Designing a minibinder against an Rrf2 family transcriptional regulator

The surface this binder covers has two parts: the target's C-terminal helix, which runs from polar, charged residues to a hydrophobic tip, and a smaller patch nearer the N-terminus. The target is an Rrf2 family transcriptional regulator from Synechococcales, possibly just one domain of it, and the binder is a helical protein of 82 residues.

Target sequence: MGFSAKTTYGLLALMELADVAGSGERLQVSEIAARQAIPERYLEQMMTSLRRSGILRSIRGARGGYQLAKAADQILLSEVILCLEGEPNTVDPSSGSPERQVINALADELRRQRTTRLAATTLADLQHDRDARLQAQAMYFI

Starting binder: MDEDLKALKRHPTPRSLLEFFKKIIRKAESGSESSSSLRRYFRALMRLLRRKKRHAQSSTKELYRSFIKLFRRKFRRVMRSR

Here is the predicted structure of the unmutated complex.
């Protein structure tokens, strides 16, 4: 049970923007799409959704593009997932037969655990984990 | 290597910078590239790393700082042993 392709592409795009945030650089959809091999029209839809939700901002003009609307350590994976995948379906765990209630209660518990983990994870945490992995690779190579 | 450097300049990432360095070292160890060419590629890599470090934040800035130190030490050792 992994992330959808849409969510994976969206997180990759967010990581590109996080990596240039310190310079104030903006990235155009075409640049991100080329770097990550994402269909450009598909990425445009994701970027629009992320902008409307307040995760990204757009800047017009020749030096325009997208940038993070807030610091990477303030962007929760739970809000990114909500933006890109929408509200998860839920079933009342008290409805139906006792057998259905037990099954639905387990599903609800797993959904809550996933949501809690994603709400505790920031875009900056992904950067830090990526950087730690690369540091280890470099140390091992040297 | 020239095409690799051109691609690297278009999209320098922590991973692509590390991979390019590994290629420099492999070429140096195999003897398949002249010392003058390897020094040219290494200088270009170091210029990119310093630029990326200047603009990076938090752990990514520290990563680039570490890359500069580690890559310089390894390159000097390998070139000395040629």
């Amino acid at each position: 049970m992994g992330f959808s392709a849409k969510t994976t592409y969206g997180l990759l795009a967010l990581m590109e923007l996080a990596d240039v945030a310190g310079s104030g650089e903006r990235l155009q959809v075409s640049e991100i799409a080329a770097r990550q091999a994402i269909p450009e029209r598909y990425l445009e839809q994701m970027m629009t959704s992320l902008r409307r939700s307040g995760i990204l901002r757009s800047i017009r003009g020749a030096r325009g593009g997208y940038q993070l609307a807030k610091a990477a350590d303030q962007i929760l994976l739970s809000e990114v997932i909500l933006c890109l995948e929408g509200e998860p379906n839920t079933v009342d765990p008290s409805s139906g037969s006792p057998e259905r209630q037990v099954i639905n209660a387990l599903a609800d518990e797993l959904r809550r655990q996933r949501t809690t983990r994603l709400a505790a994870t920031t875009l900056a945490d992904l950067q830090h984990d990526r950087d730690a992995r690369l540091q280890a690779q470099a140390m091992y190579f040297i | 290597m020239d095409e690799d450097l051109k691609a690297l300049k278009r999209h320098p990432t922590p991973r692509s910078l590390l991979e390019f360095f590994k290629k420099i070292i492999r070429k140096a160890e195999s003897g398949s590239e002249s010392s003058s060419s390897l020094r040219r590629y290494f200088r270009a890599l170091m210029r990119l790393l310093r630029r990326k470090k200047r603009h990076a934040q938090s752990s990514t800035k520290e990563l680039y700082r570490s890359f500069i130190k580690l890559f310089r030490r390894k390159f000097r050792r390998v070139m000395r042993s040629r």

At the start, the binder's second and fourth helices lie against the target's C-terminal stretch, from His128 to Ile142, while binder His11, His55 and Gln57 reach target Arg35, Ser23 and Gly22, respectively. All structures and binding effects here are computed, and only experiments could confirm them. Every edit is in the binder, and each mutant is built from and compared with the incumbent, the best design so far.

Mutant 1. The edits are histidine 11 to arginine, serine 30 to aspartate and serine 66 to asparagine. Predicted affinity falls, so the starting design remains the incumbent. Loop residue His11 packs against target Arg35 and hydrogen-bonds to it, whereas arginine loses both interactions and brings two positive charges together, a likely cause of the decline. Asn66 keeps the hydrogen bond to target Gln135, and position 30 has no lasting contact with the target.

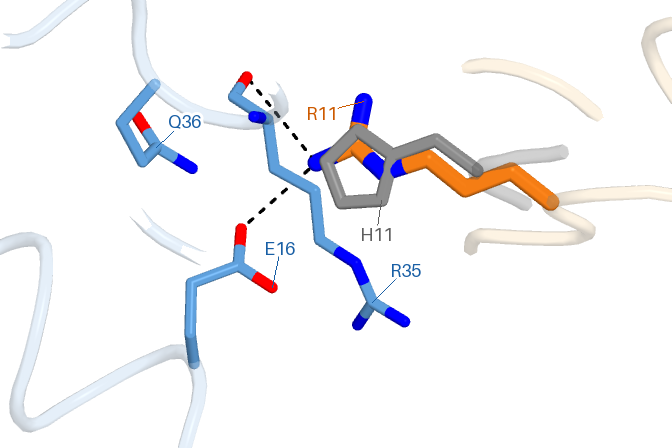
Histidine 11 to arginine beside target Glu16, Arg35 and Gln36, with the old side chain gray, the new one orange and target residues blue. Throughout, dashed lines are the polar contacts of just the one model drawn; the text counts only contacts that most of the models share.

Mutant 2. Serine 59 to alanine, leucine 63 to phenylalanine and phenylalanine 67 to lysine come together. The modelled interface deteriorates sharply, and the edits are dropped. No reliable binding arrangement emerges, so we can reason only from the incumbent's contacts along the fourth helix. Alanine cannot make Ser59's hydrogen bond to target Asp131, phenylalanine may crowd Leu63's place against target Asp131, Leu134 and Gln135, and lysine puts a charge where a ring covers target Ala138.

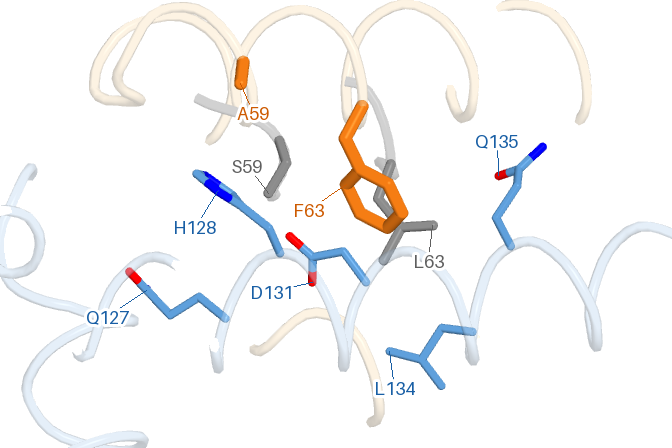
Leucine 63 to phenylalanine and serine 59 to alanine, with target His128, Asp131, Leu134 and Gln135.

Mutant 3. This one carries lysine 23 to arginine, histidine 55 to tyrosine and phenylalanine 67 to tyrosine. It is predicted to bind more tightly and becomes the incumbent, with all three edits. Tyr55, on the third helix, still rests on target Ser23, Tyr67 still covers target Ala138, and position 23 stays off the interface. Binder Pro14 gains packing against target Arg130. Tyrosine may suit these partly polar surroundings, but the contacts change too little to explain the gain.

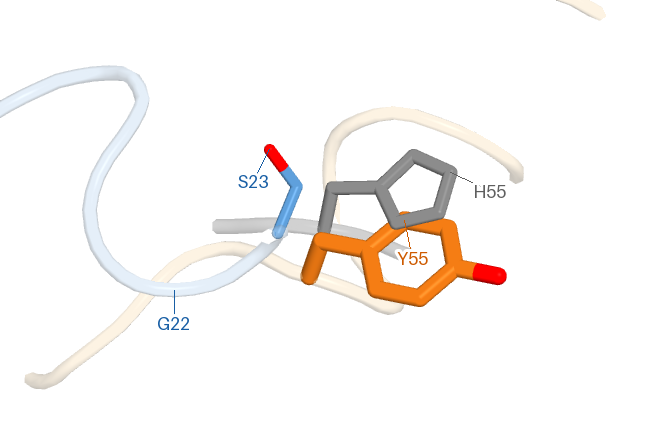
Histidine 55 to tyrosine, with target Gly22 and Ser23.

Mutant 4. With histidine 11 to tryptophan and arginine 15 to valine, predicted affinity is essentially unchanged, and the incumbent stays. In the incumbent, His11 hydrogen-bonds to target Glu16 as well as Arg35. Tryptophan bonds to both too, the latter through backbone, and spreads over target Leu27, Glu31 and Ile32. Val15 touches target Leu134 as arginine does. A broader contact surface does not automatically make a better design.

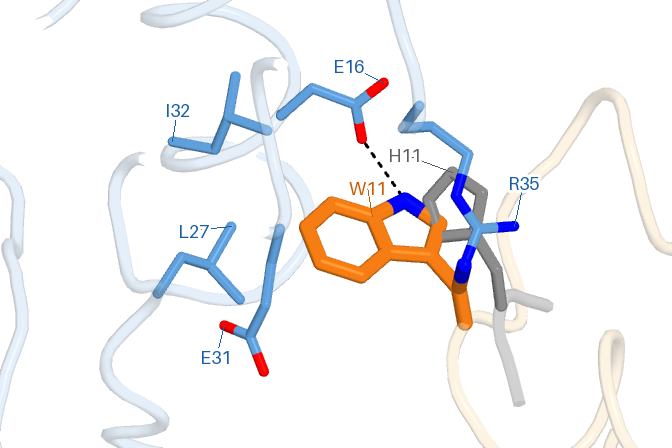
Histidine 11 to tryptophan, with target Glu16, Leu27, Glu31, Ile32 and Arg35.

Mutant 5. The second helix receives arginine 15 to lysine and lysine 22 to tyrosine. Predicted affinity falls steeply, and neither edit is kept. In the incumbent, these residues lie against target Leu134 and Phe141, respectively, but the mutant cannot be placed with confidence. Since position 15 accepts valine, suspicion leans toward Tyr22, whose rigid ring may fit beside Phe141 less readily than lysine's flexible chain.

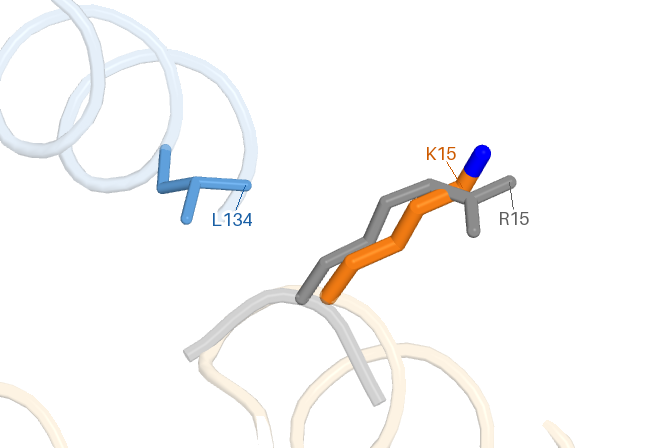
Arginine 15 to lysine near target Leu134, with the mutant laid onto the earlier design's pose.

Mutant 6. The edits are arginine 10 to glutamate, threonine 60 to aspartate and leucine 63 to tyrosine. The mutant is predicted to bind far more weakly and is set aside. Its position on the target is uncertain. Thr60 hydrogen-bonds to target Asp131 through both backbone and side chain, so aspartate would replace a hydroxyl donor with a repelling charge. Tyr63 may also be too bulky, while Arg10 only grazes target Arg35 to begin with.

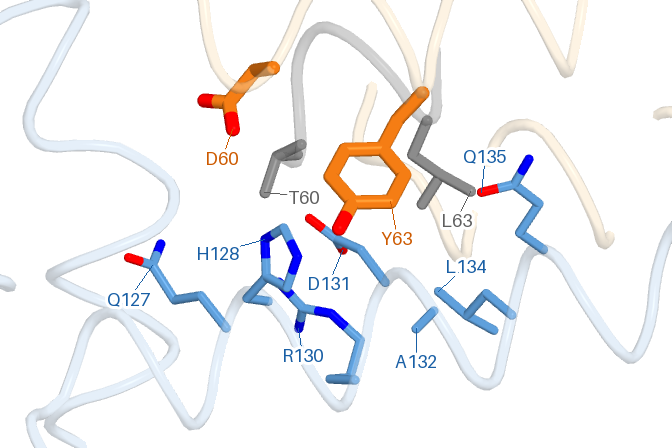
Leucine 63 to tyrosine and threonine 60 to aspartate, with target residues including Asp131, Leu134 and Gln135.

Mutant 7. Aspartate 2 to glutamate, arginine 77 to glutamate and serine 81 to alanine leave predicted affinity about level, so the incumbent stands. Positions 2 and 81 have no persistent target contacts, and Arg77 merely brushes target Ile142. The hydrogen bond from binder His11 to target Glu16 disappears, as does the packing of binder Leu70 on Ile142, which suggests that neither is essential.

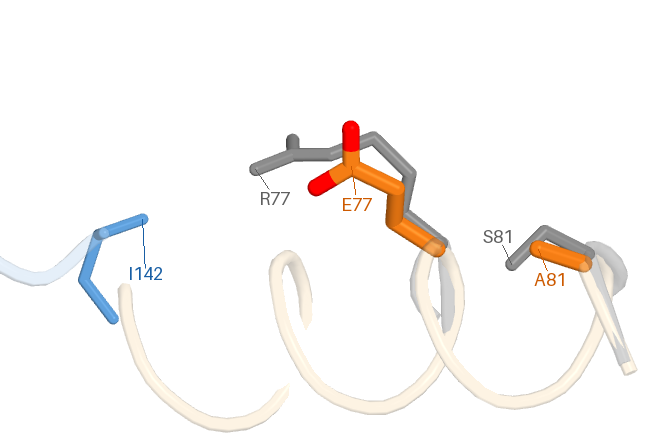
Arginine 77 to glutamate and serine 81 to alanine, with target Ile142.

Mutant 8. Threonine 60 to histidine is paired with leucine 63 to isoleucine. The modelled interface deteriorates badly, and both edits are discarded. No dependable complex is obtained. Both original residues meet target Asp131, where histidine may be too large to reproduce threonine's hydrogen bonds. Isoleucine is as hydrophobic as leucine but branches closer to the backbone, which could spoil the packing. Either edit might be responsible.

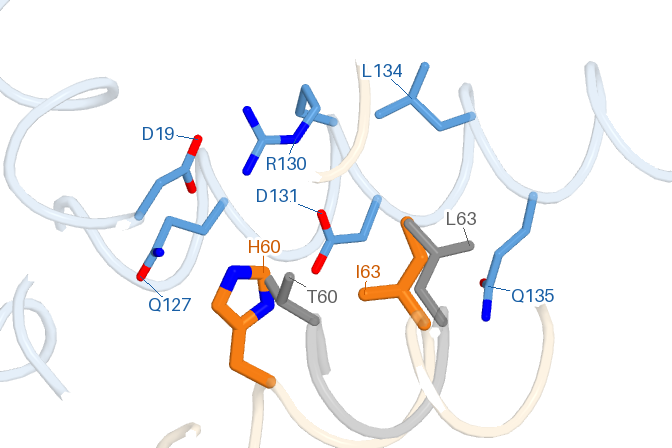
Threonine 60 to histidine and leucine 63 to isoleucine, with target residues including Asp131, Leu134 and Gln135.

Mutant 9. Here we have lysine 22 to phenylalanine, glutamine 57 to serine and threonine 60 to lysine. Predicted affinity falls a long way, leaving the incumbent in place. With no trustworthy geometry for the mutant, we can only infer the cause. Lysine complements the charge of target Asp131 but may be too long to bond as Thr60 does. The shorter Ser57 may not reach target Gly22 from its loop, and position 22 again presents a ring to target Phe141.

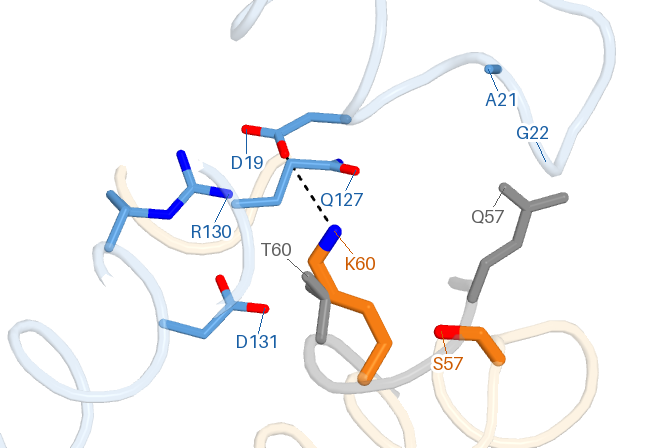
Threonine 60 to lysine and glutamine 57 to serine, with target residues including Gly22 and Asp131.

Mutant 10. Histidine 11 to aspartate, serine 59 to glutamine and lysine 74 to aspartate give a design predicted to bind much more weakly. None is carried forward, and the model finds no convincing fit. Asp11 could attract target Arg35 but repel target Glu16. Gln59 may overshoot the short hydrogen bond that serine makes to target Asp131, and Asp74 lacks the long chain that lysine lays against target Ile142.

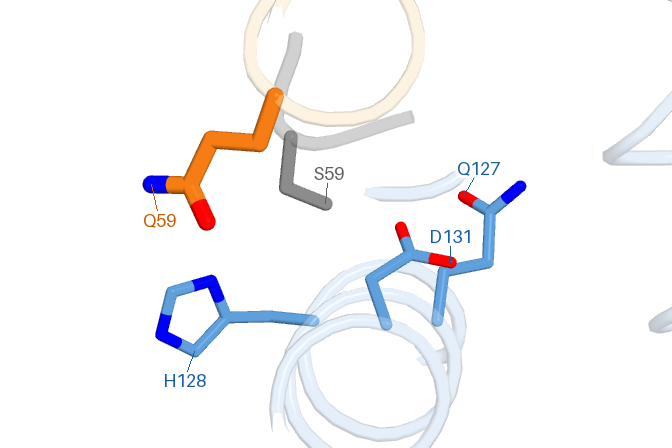
Serine 59 to glutamine near target Gln127, His128 and Asp131, with the mutant laid onto the earlier design's pose.

Mutant 11. The edits are serine 37 to aspartate and tyrosine 67 to tryptophan. The modelled interface improves, and the new incumbent takes both. Where tyrosine packs only on target Ala138, tryptophan also covers target Leu134 and hydrogen-bonds to target Gln135. Its broad ring and NH donor plausibly explain the gain, since position 37 stays clear of the target. Elsewhere, binder Tyr55 picks up target Gly22, while binder Pro14, Arg15 and Ser59 lose packing on target Arg130, Leu134 and Asp131, respectively.

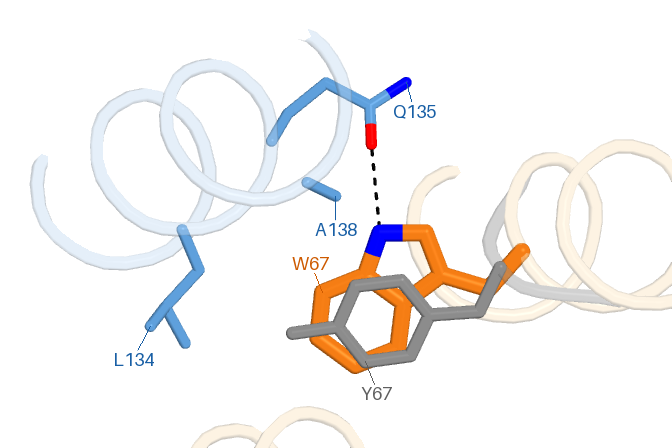
Tyrosine 67 to tryptophan, with target Leu134, Gln135 and Ala138.

Mutant 12. After methionine 46 to isoleucine and arginine 77 to glutamate, the modelled interface is no better or worse, and the incumbent is retained. Neither position, on the third and fourth helices, engages the target consistently. Binder Tyr55 loses its contact with target Gly22 at no evident cost.

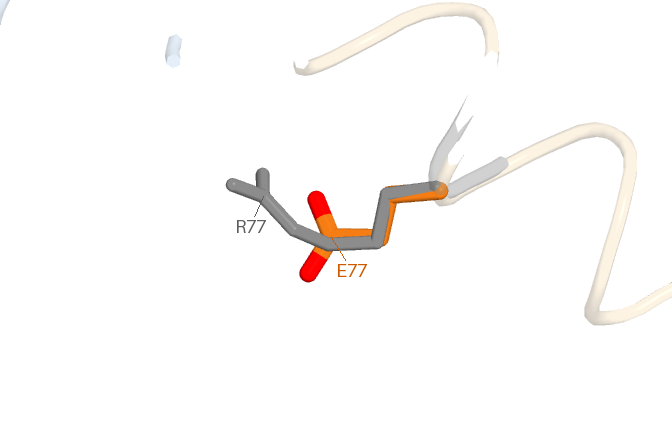
Arginine 77 to glutamate, with no target residue close enough to draw.

Mutant 13. Lysine 9 to arginine accompanies arginine 77 to glutamate. Predicted affinity holds steady, and the edits are not adopted. The first preserves a positive charge on the first helix and the second reverses a charge, but neither site has a target partner that would sense the difference.

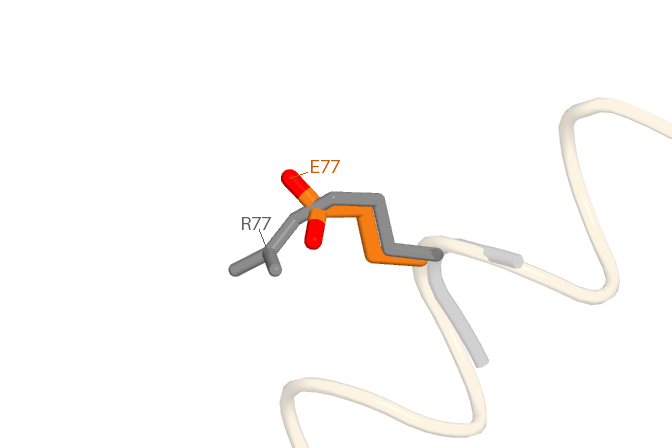
Arginine 77 to glutamate, shown without target residues because none lies near enough.

Mutant 14. This mutant combines leucine 18 to isoleucine, arginine 26 to lysine and leucine 63 to alanine. The modelled interface deteriorates severely, so the incumbent is kept. The binder has no well-defined placement. Alanine would probably leave a gap where Leu63 meets target Asp131 and Gln135, and Ile18 changes the shape presented to target Ala138. Arg26 has only a glancing contact with target Phe141, making it a less likely cause.

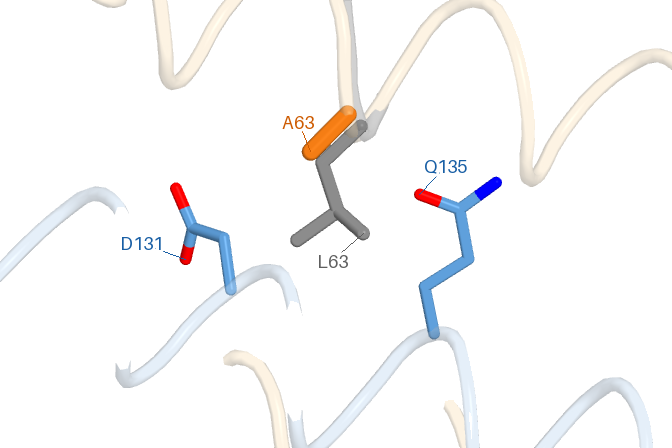
Leucine 63 to alanine, with target Asp131 and Gln135.

Mutant 15. With arginine 65 to lysine and arginine 77 to glutamate, the design is predicted to bind about as tightly as the incumbent, which stays. Both positions belong to the fourth helix, yet neither holds a contact before or after. Lying on a binding helix does not by itself put a side chain in the interface.

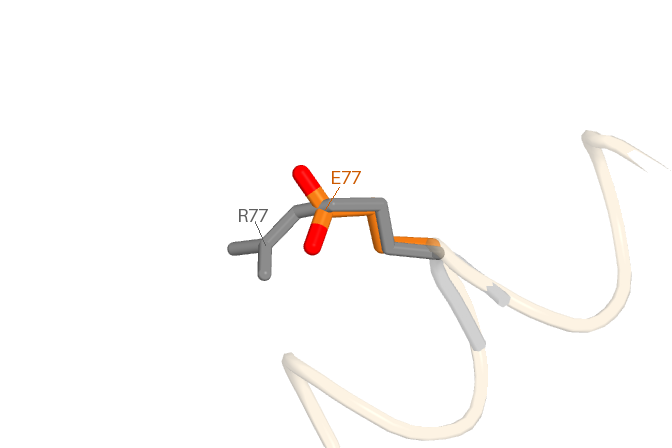
Arginine 77 to glutamate, with the target too distant to be drawn.

Mutant 16. The edits are serine 34 to threonine and tryptophan 67 to phenylalanine. Predicted affinity falls, and the incumbent stands. Phenylalanine keeps the contact with target Ala138 but gives up target Leu134 and the hydrogen bond to target Gln135. Binder Arg15 and Leu63 regain packing on Leu134, and binder Leu70 on target Ile142, apparently without compensating. Loop position 34 is off the interface, so the loss of tryptophan is the probable cause.

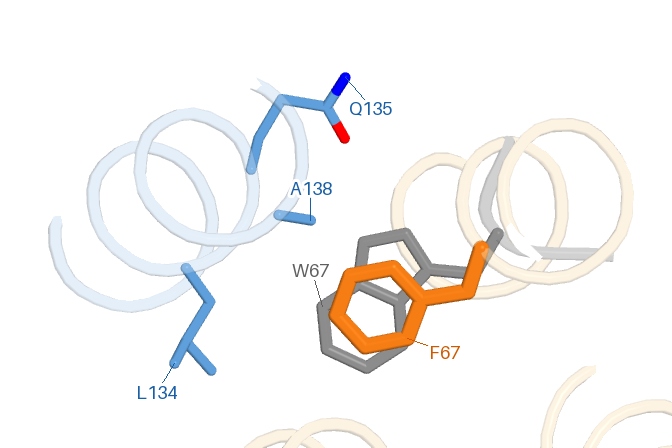
Tryptophan 67 to phenylalanine, with target Leu134, Gln135 and Ala138.

Mutant 17. Arginine 15 to tyrosine, lysine 27 to serine and glutamate 62 to lysine make no clear difference to predicted affinity, and they are not kept. Tyr15 packs against target Leu134, which arginine only skims, and binder Pro14 returns to target Arg130. The other two sites make no stable contact. Extra cover on Leu134 may add little when Trp67 already lies there.

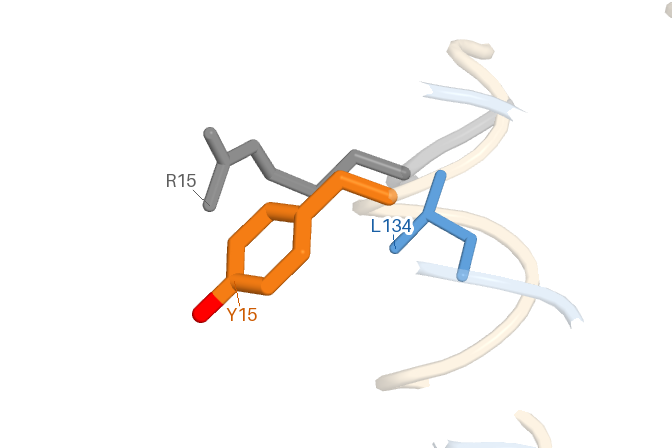
Arginine 15 to tyrosine, with target Leu134.

The best design overall is mutant 11, which is predicted to bind far more tightly than the starting binder and has a confidently modelled interface. Its net edits are lysine 23 to arginine, serine 37 to aspartate, histidine 55 to tyrosine and phenylalanine 67 to tryptophan.

Final binder: MDEDLKALKRHPTPRSLLEFFKRIIRKAESGSESSSDLRRYFRALMRLLRRKKRYAQSSTKELYRSWIKLFRRKFRRVMRSR

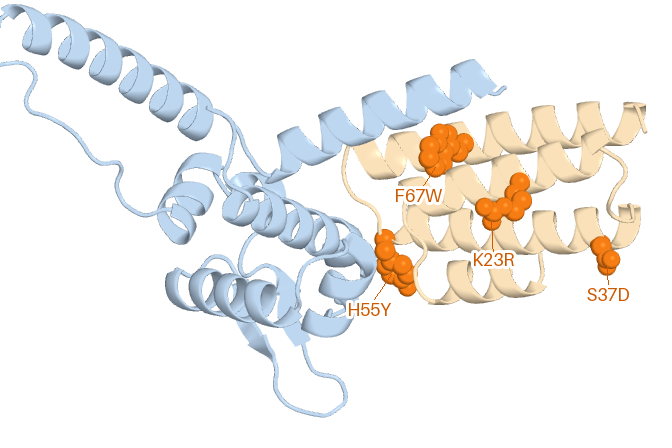
The whole final complex, with the target pale blue, the binder pale orange and the side chains that differ from the start as orange spheres.

What does this target want? Along its C-terminal helix, the predictions favor small hydroxyl side chains at binder positions 59 and 60 to bond with target Asp131, leucine at 63, and tryptophan at 67 to span target Leu134, Gln135 and Ala138. Binder Ser66 adds another hydrogen bond to Gln135. Binder Leu18, Phe21, Ile25, Leu70 and Phe71, with the long chains of Lys22 and Lys74, cover the hydrophobic tip from target Ala138 to Ile142, though several of these were never varied. At the smaller patch, histidine or tryptophan at binder position 11 suits target Arg35, and binder Tyr55 sits against target Gly22 and Ser23.

The predictions argue against replacing binder Ser59, Thr60 or Leu63, and against a ring at 22, arginine at 11, or lysine or a return to phenylalanine at 67. Each of these edits comes with others, so the individual blame is inferred. Binder positions 15 and 77 allow more freedom, but the favored design keeps short hydrogen-bond donors at target Asp131 and a broad aromatic donor over the helix just beyond it.